# Swapping residues in an antibody against a RelE/ParE toxin

The target is a type II toxin-antitoxin system RelE/ParE family toxin from Brevundimonas.

Target sequence: MSSKPIRQRPAAIDDHDAVVDYYLEQSGNGLATRFSAALKDAFERIGCNPGVGSRLVGDHCGLPGLRTWPVSGFPYLVCYFDTSDYIDVLRILHGARDLDALLADPPEGMDQA

Starting antibody Fv, numbered sequentially along each chain: VH: QVQLQESGPGLVKPSETLSLTCTVSGFDVGLYRKHWVRQAPGKGLEWLGVIYRDGSTYYNTPFTSRLTISVDTSKNQFSLKLSSVTAADTAVYYCARHYRGAIDHWGQGTLVTVSS VL: EIVLTQSPDFQSVTPKEKVTITCRASQSVENYLHWYQQKPDQSPKLLIKHATTLVSGIPSRFSGSGSGTDFTLTINSLEAEDAATYYCQQDYNTTATFGQGTKLEIK

Structure prediction before any mutation:
């Protein structure tokens, strides 16, 4: 199966690092490793089927085309746009805690569908 | 006690492949972003590339056709291969760890000389 | 590719002076700009991350400022041990670049 390439914005790369650092501090290598593996799986699923993510958050916060897809087994969502050439991953946010940040500061650039 | 140590041949012949290994201790190599950086004698730092936790690699543009970065989690090591070397590839090579937003630890560096 | 241009390339300085080194990016890197110190025959050492955040264990005479394209490293009262080469580095996207370096020597 062909898949669309994943490109992470700097904030998404930082989000990934911050979550891994959090799990390393709280529970050590095991949970951090499982999170990174689950995130990789989420990216693969999105790349193979870009339409899988919910548009509910994007429609609510006025960002048309924004999709979210869960990191399986963790309370985090991959926030992305499906562009013609690649998947534009904006953020990796805690579903209960971090959505306010996305709503407060709309993303810039070519990710505005 | 985070440590990184570069190892490999100090002398490489032109047109051959430069191969270096970074052995790390005090952290699990698979859980961090990891970089290779070099410095030609008397010159500045030149970023070569990065390998992410998921195995994704990104290389500085001049090196995309010659450079391979890989990781071996079972040995707690990551590696650099640079093919088709010339004298311009003579440099001190550093491996480095990325943690909490920046490169926070560097190896001591190893000089690789490309000469016949 | 994002090019970082440092100024000056070289500066001879007197102890206790205030020293300013600039780094200009060819396009915005937001705050993804970091500063390193490298003394002769040593590995680089991280001083400042994300433009302004002083790394734990680095003396408070070091500070960073700027965002977007224009960044500054300041050494408020230079010490003899600060003689070194200083590099800015950006990692805005998945790749990185270094500035060409600024060498500080003691008069």
């Amino acid at each position: 199966m062909s898949s669309k390439p994943i490109r992470q914005r700097p904030a998404a790369i930082d989000d990934h690092d911050a979550v891994v650092d959090y799990y390393l501090e709280q529970s050590g290598n095991g949970l951090a490793t499982r999170f990174s593996a689950a995130l990789k799986d989420a990216f693969e699923r999105i790349g193979c089927n870009p339409g899988v993510g919910s548009r509910l958050v994007g429609d609510h916060c006025g960002l048309p085309g924004l999709r979210t897809w869960p990191v399986s087994g963790f309370p985090y969502l991959v926030c992305y746009f499906d562009t013609s050439d690649y998947i534009d991953v904006l953020r990796i946010l805690h579903g209960a805690r971090d959505l306010d940040a996305l709503l407060a500061d709309p993303p810039e650039g070519m990710d505005q569908a | 006690q985070v440590q990184l140590q570069e190892s490999g041949p100090g002398l490489v012949k032109p047109s051959e492949t430069l191969s270096l290994t970074c052995t790390v201790s005090g952290f699990d190599v698979g859980l961090y972003r990891k970089h290779w950086v070099r410095q030609a004698p008397g010159k500045g730092l030149e970023w070569l590339g990065v390998i992410y936790r998921d195995g994704s690699t990104y290389y500085n543009t001049p090196f995309t056709s010659r450079l391979t970065i890989s990781v071996d989690t079972s040995k707690n090591q990551f590696s650099l291969k640079l093919s088709s070397v010339t004298a311009a590839d003579t440099a001190v090579y550093y491996c480095a760890r990325h943690y909490r937003g920046a490169i926070d630890h560097w190896g001591q560096g190893t000089l690789v000389t490309v000469s016949s | 590719e994002i090019v970082l241009t440092q100024s000056p390339d070289f500066q001879s300085v007197t102890p206790k002076e205030k020293v300013t080194i600039t780094c200009r990016a060819s396009q915005s890197v937001e705050n993804y700009l970091h500063w390193y110190q490298q003394k002769p025959d040593q590995s680089p050492k991280l001083l400042i991350k994300h433009a302004t955040t002083l790394v734990s264990g680095i003396p408070s005479r070091f500070s960073g400022s700027g965002s977007g394209t224009d960044f500054t490293l300041t050494i408020n009262s230079l010490e003899a041990e600060d003689a070194a080469t200083y590099y800015c580095q950006q990692d805005y996207n998945t790749t990185a670049t270094f500035g060409q370096g600024t060498k500080l020597e003691i008069k």

All structures and binding effects here come from computational prediction, not laboratory measurement.

## Design 1

Problem: Is the predicted effect of heavy R33->Q on affinity positive, negative, or null?

Solution: Negative. Heavy R33, in CDR-H1, forms a salt bridge with target D17. Neutral glutamine cannot replace that charge pairing, which may be why the variant has no reliable placement on the target. The starting antibody remains the working design.

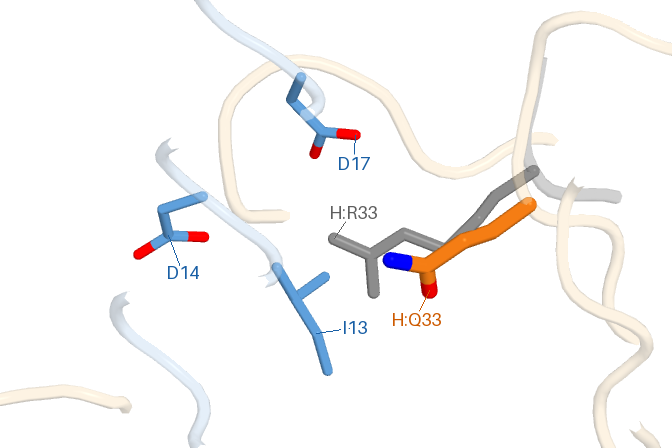
Heavy R33->Q near target I13, D14 and D17, with the old side chain gray, the new one orange and target residues blue. The close-ups each come from a single predicted structure, whose polar contacts are dashed; a bond that most other predictions lack is treated as absent in the text.

## Design 2

Problem: Is the heavy D28->S variant a weaker or stronger partner for the target?

Solution: Apparently neither, by prediction. Heavy D28 in CDR-H1 only grazes target N29, so there is probably little to lose, although serine's own contacts are uncertain. The swap is not kept.

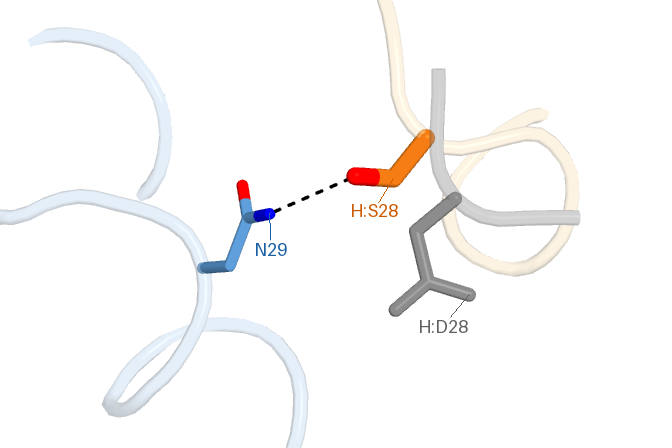
Heavy D28->S beside target N29.

## Design 3

Problem: With heavy R53->Y, does the binder become less sticky toward the target?

Solution: Yes, it is predicted to be less sticky. Heavy R53 in CDR-H2 rests against target D17 and V20 and forms a salt bridge with D17. Tyrosine gives up the charge, apparently without a compensating fit, and is dropped.

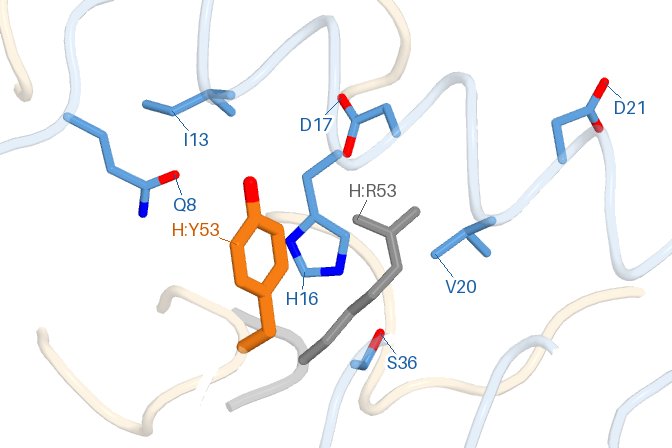
Heavy R53->Y among target residues including H16, D17, V20 and D21.

## Design 4

Problem: Would heavy L31->R hurt the binder's grip on the target?

Solution: Yes, it is expected to weaken binding. Heavy L31 in CDR-H1 nestles against target N29, A32 and T33. The variant's placement is uncertain, but a long, charged side chain plausibly suits this helical patch less than compact, nonpolar leucine. Leucine stays.

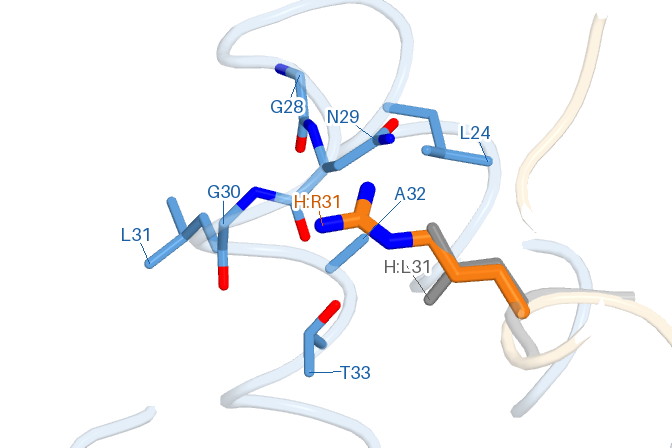
Heavy L31->R, overlaid on the earlier pose, near target N29, A32 and T33.

## Design 5

Problem: Is the antibody a worse binder than the working design after heavy Y32->F / heavy Y99->H / light Y32->Q / light Y92->L?

Solution: Yes, its modelled binding is worse. Heavy Y32 lies against target L24, heavy Y99 against target D21, and both light tyrosines against target P10. Light Y32 also hydrogen-bonds to target D14. Losing aromatic surface and hydroxyl groups may loosen the interface, but no single swap can be blamed, and none is kept.

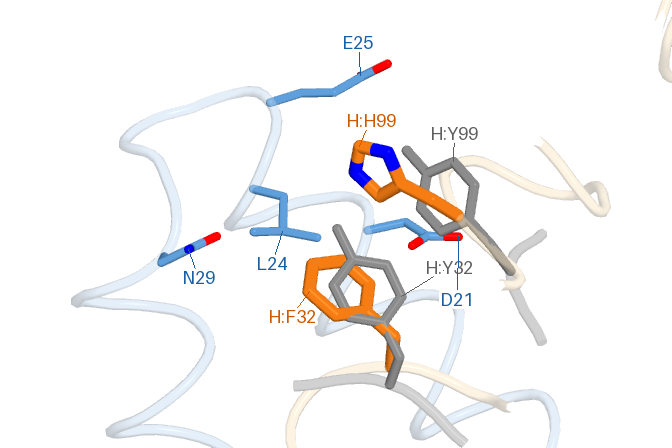
Heavy Y99->H / heavy Y32->F near target D21, L24, E25 and N29.

## Design 6

Problem: Does heavy D28->S / light N31->D / light Y32->F / light A96->S bring stronger binding than the working design has?

Solution: No, predicted binding weakens. The heavy swap is neutral alone, and light N31 and A96 have no lasting target contacts. Suspicion falls on light position 32 in CDR-L1, where phenylalanine lacks the hydroxyl for bonding to target D14, though that swap is not isolated. All are discarded.

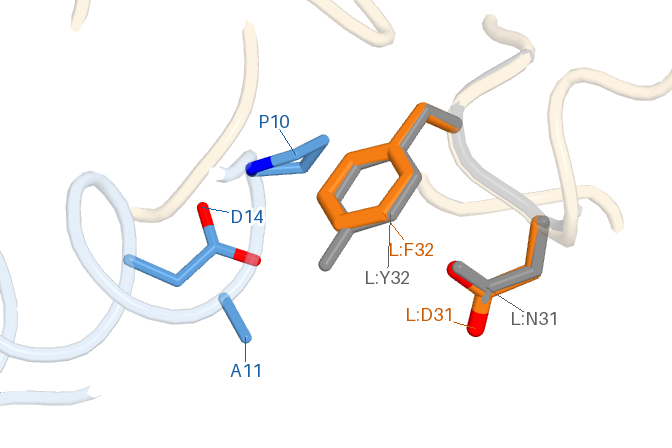
Light Y32->F / light N31->D, overlaid on the earlier pose, near target P10, A11 and D14.

## Design 7

Problem: Is the computed effect of heavy D28->E / heavy R53->P / light Y92->R / light T94->R on affinity positive, negative, or null?

Solution: Negative. Proline removes heavy R53's salt bridge to target D17 and constrains the backbone. In CDR-L3, arginines replace a ring lying on target P10 and a threonine skimming target I13. Heavy position 28 keeps its charge. The causes cannot be separated, and the working design stands.

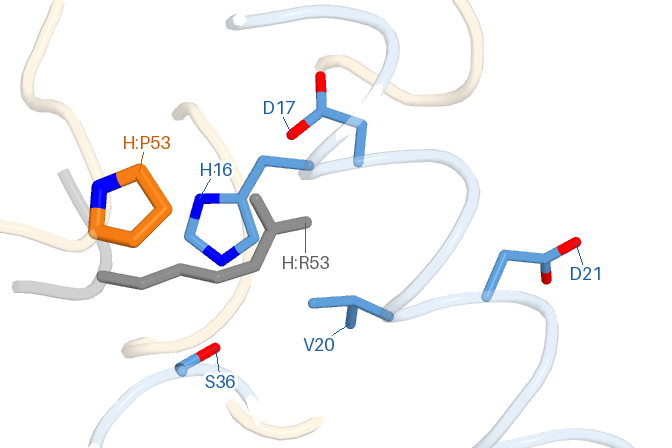
Heavy R53->P near target H16, D17, V20 and D21.

## Design 8

Problem: Is the heavy R53->Y / heavy G101->N / light D91->Y / light T95->P variant a weaker or stronger partner?

Solution: Weaker, the prediction suggests. Heavy R53->Y is already unfavorable alone and could account for this. The other three positions make no consistent target contact beforehand, and their individual effects are unknown. Nothing carries forward.

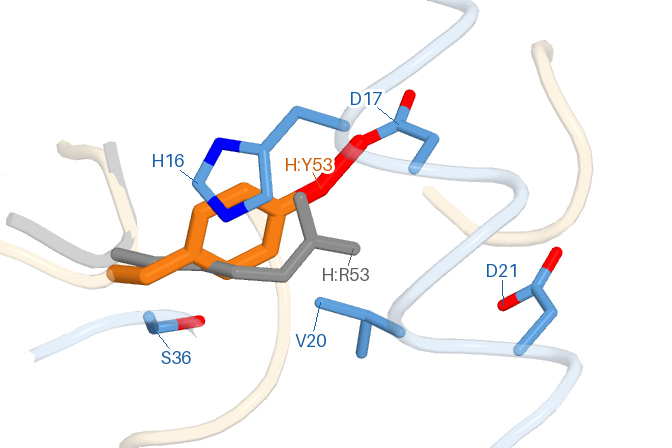
Heavy R53->Y facing target H16, D17, V20, D21 and S36.

## Design 9

Problem: Does heavy H98->Y make the binder less sticky?

Solution: Yes, less sticky in the model. Heavy H98 in CDR-H3 only brushes target D17, so direct contacts explain little. The larger ring may crowd neighboring loop residues. The swap is set aside.

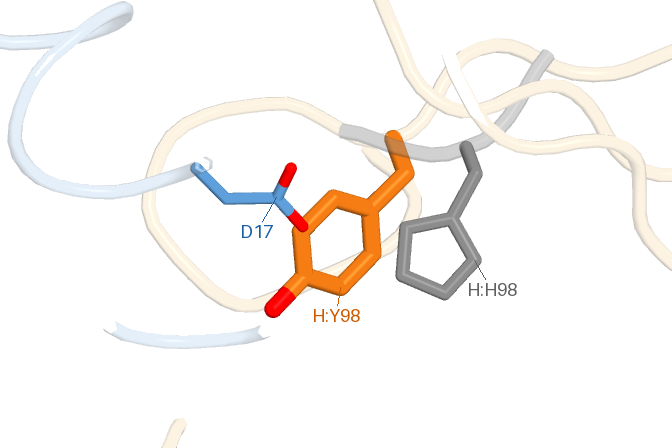
Heavy H98->Y near target D17.

## Design 10

Problem: Would heavy R33->P hurt the binder's grip?

Solution: Yes, it is predicted to weaken binding. Like glutamine, proline cannot form the salt bridge to target D17, and it may also distort CDR-H1. Arginine stays.

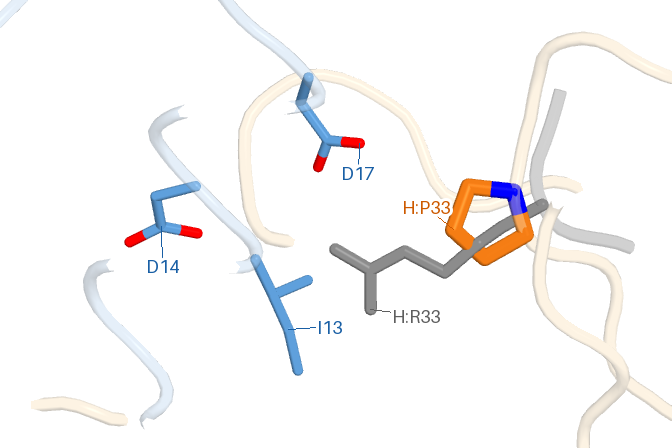
Heavy R33->P near target I13, D14 and D17.

## Design 11

Problem: Is the antibody a worse binder after heavy D28->P / heavy L31->I / heavy Y32->R / heavy R33->S?

Solution: Yes, it is computed to bind worse. This rewrite of CDR-H1 removes the ring against target L24 and the charge paired with target D17, reshapes the side chain beside target A32, and adds a rigid proline. Any of these could contribute, and none is retained.

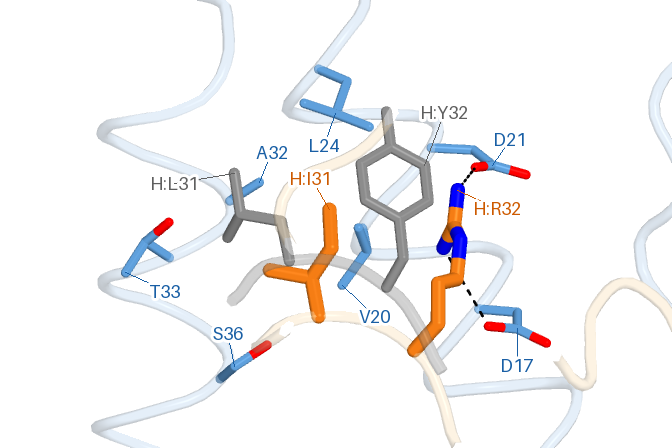
Heavy L31->I / heavy Y32->R near target V20, D21, L24 and A32.

## Design 12

Problem: Does heavy R100->K bring stronger binding than the working design has?

Solution: Yes, stronger binding is predicted. Like arginine, lysine at this CDR-H3 position contacts target D21 and forms a salt bridge with target E25. It adds a backbone hydrogen bond to D21 and packing against E25, while heavy L31 gains contact with target L24. The slimmer charged tip may let the loop settle closer. This becomes the working design.

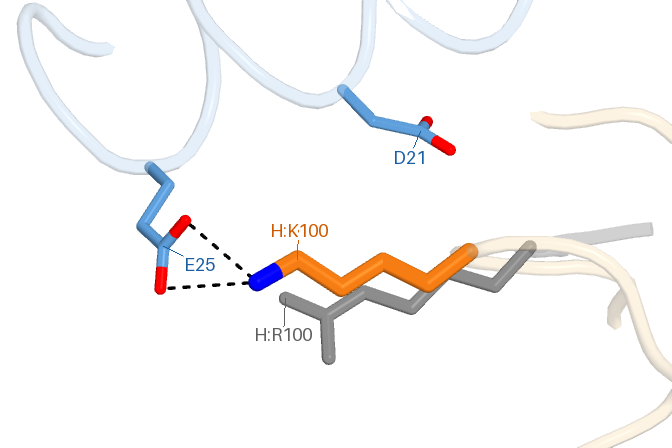
Heavy R100->K beside target D21 and E25.

## Design 13

Problem: Is the predicted effect of heavy D28->N / heavy R53->W / heavy G101->N / light N93->D on affinity positive, negative, or null?

Solution: Positive, and the antibody shifts on the target. Heavy position 53 trades salt bridges with target D17 and D21 for packing against target H16, S36, L39, K40 and F43. Tryptophan's broad double ring may cover this partly hydrophobic patch in a way tyrosine could not. Heavy N28 hydrogen-bonds to target N29, heavy N101 just reaches target D14, and light D93 has no stable contact.

Heavy L31 exchanges target N29 for V20, heavy R33 meets target I13, and heavy K100 loses its backbone hydrogen bond and salt bridge. No swap can take sole credit, and all four enter the working design.

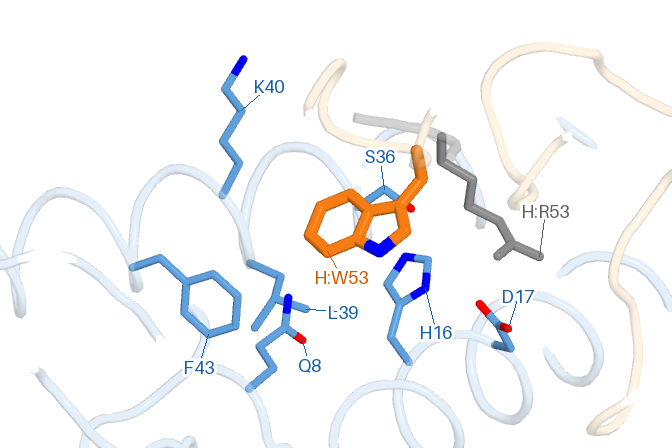
Heavy R53->W with target H16, S36, L39, K40 and F43.

## Design 14

Problem: Is the heavy Y32->G variant a weaker or stronger partner?

Solution: Far weaker, according to the prediction. In the working design, heavy Y32 hydrogen-bonds to target D21. Glycine removes the entire side chain and frees the backbone, probably costing both that bond and support for CDR-H1. No dependable binding arrangement emerges, and tyrosine stays.

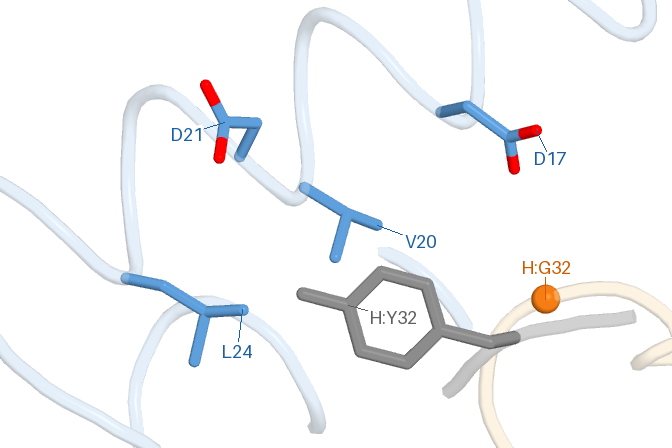
Heavy Y32->G near target D17, V20, D21 and L24.

## Design 15

Problem: With heavy Y52->R, does the binder become less sticky?

Solution: Yes, it is expected to be less sticky. Either side chain at this CDR-H2 position touches target I13. Heavy D54 gains a hydrogen bond to target Q8, but heavy L31 loses its packing with target V20, L24 and A32. The flat ring may seat the antibody better than flexible arginine does. The swap is dropped.

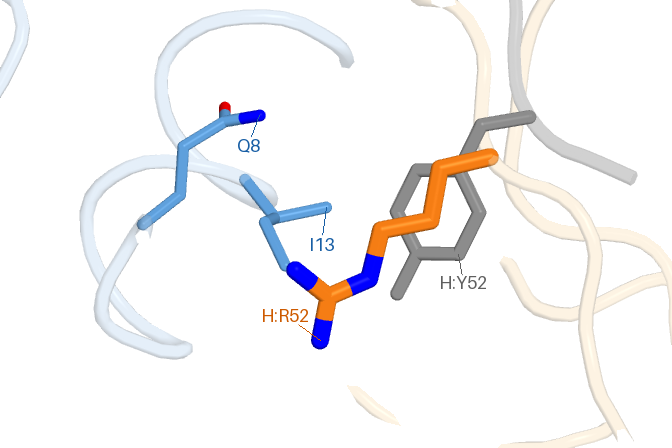
Heavy Y52->R beside target Q8 and I13.

## Design 16

Problem: Would light N31->H hurt the binder's grip?

Solution: No, modelled binding holds about steady. Neither side chain at this CDR-L1 position consistently engages the target. Elsewhere, heavy Y32 gains contact with target V20 and heavy R33 loses its salt bridge to target D17, changes that may be minor or may offset each other. The working design is unchanged.

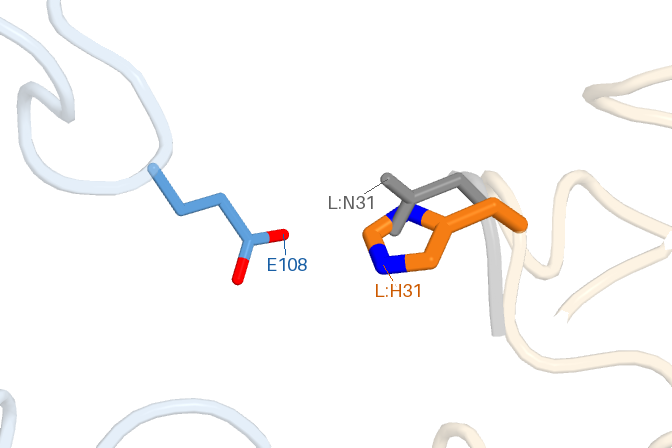
Light N31->H with target E108.

## Design 17

Problem: Is the antibody a worse binder than the working design after heavy H98->N?

Solution: No, it is predicted to bind far better. In this pose neither histidine nor asparagine holds a target contact, so the effect appears indirect. Heavy Y58 gains a hydrogen bond to the backbone of target I6, while heavy K100 gains a backbone hydrogen bond to target D17 and packing against target A18. Heavy L31 lets go of target L24, and heavy R33 loses its salt bridge to target D17.

Since bulkier tyrosine fares worse here in the starting antibody, a smaller residue may give CDR-H3 room to settle. The swap joins the working design.

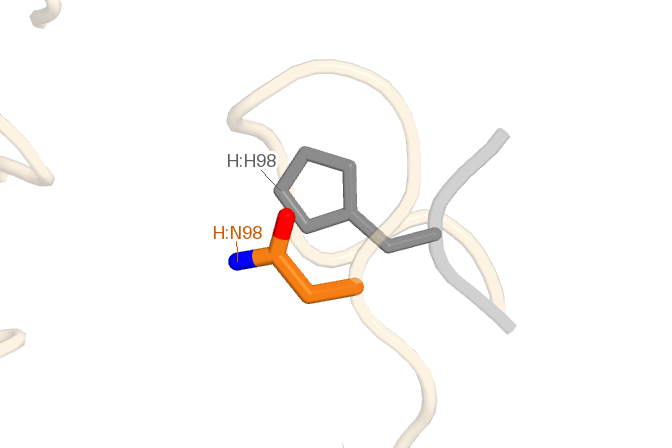
Heavy H98->N, with no target residue near enough to show.

## Design 18

Problem: Does heavy N28->R / heavy Y52->L / light E30->M / light Y32->R bring stronger binding than the working design has?

Solution: No, computed binding weakens, despite some attractive contacts. Light M30 replaces a like-charge encounter with packing against target E108. Light R32 keeps contact with target P10 and, along with heavy R33, gains a salt bridge to target D14. Heavy Y32 bonds to target D21.

However, heavy R28 moves its hydrogen bond from target N29 to T33, and heavy L52 keeps target I13 but misses Q8. Also lost are the contacts of heavy L31, Y58 and Y99 with target A32, I6 and D17, respectively. These scattered losses seem to outweigh the gains, and the set is discarded.

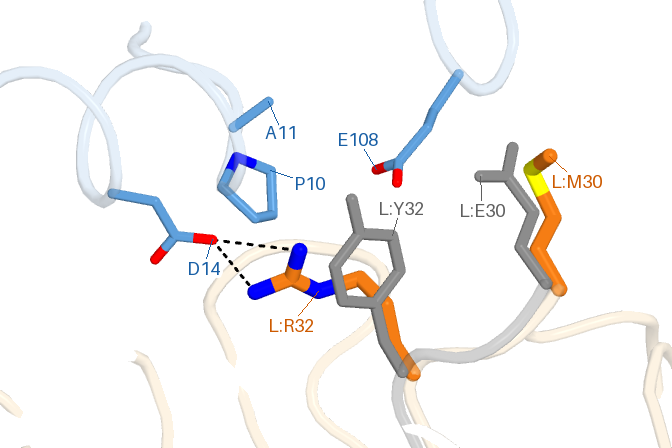
Light Y32->R / light E30->M near target P10, D14 and E108, with the old binder overlaid on the new pose.

## What this target wants from a binder

The best overall is design 17, predicted to bind far better than the start, with a confidently modelled interface. It carries heavy D28->N / heavy R53->W / heavy H98->N / heavy R100->K / heavy G101->N / light N93->D.

Final sequences: VH: QVQLQESGPGLVKPSETLSLTCTVSGFNVGLYRKHWVRQAPGKGLEWLGVIYWDGSTYYNTPFTSRLTISVDTSKNQFSLKLSSVTAADTAVYYCARNYKNAIDHWGQGTLVTVSS VL: EIVLTQSPDFQSVTPKEKVTITCRASQSVENYLHWYQQKPDQSPKLLIKHATTLVSGIPSRFSGSGSGTDFTLTINSLEAEDAATYYCQQDYDTTATFGQGTKLEIK

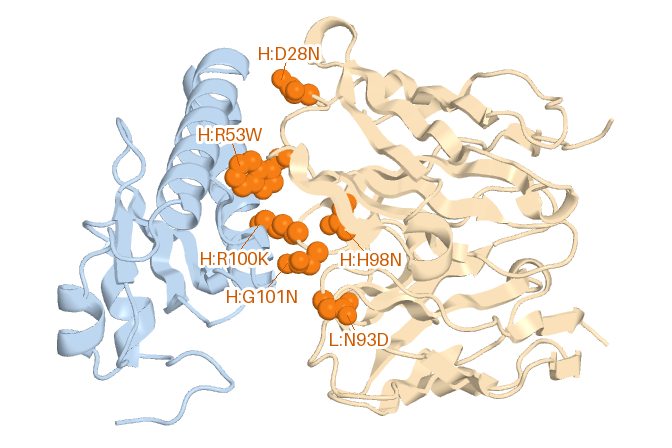
The final complex, with the target pale blue, the binder pale orange and side chains that differ from the start as orange spheres.

The predictions favor an interface led by the heavy chain and spread across the target's helices. Packing comes from a broad aromatic, heavy W53, on the patch around target L39 and F43, and from nonpolar heavy L31 against target V20 and A32. Further rings help: heavy Y52 lies on target Q8 and I13, and light Y32 on target P10.

Around these, the predictions favor hydrogen-bonding partners. Heavy Y99, K100 (through a backbone bond) and N101 meet the acidic target residues D21, D17 and D14, respectively, while heavy N28 and Y58 reach target N29 and I6. Only lysine at heavy 100 and the small, polar asparagine at heavy 98 are shown to improve predicted binding as single swaps.

The predictions disfavor tyrosine at heavy 53 or 98, glycine at heavy 32, arginine at heavy 31 or 52, and glutamine or proline at heavy 33, each in the background where it is tried. Although this target face is acidic, they reward close packing and well-placed hydrogen bonds more consistently than extra salt bridges.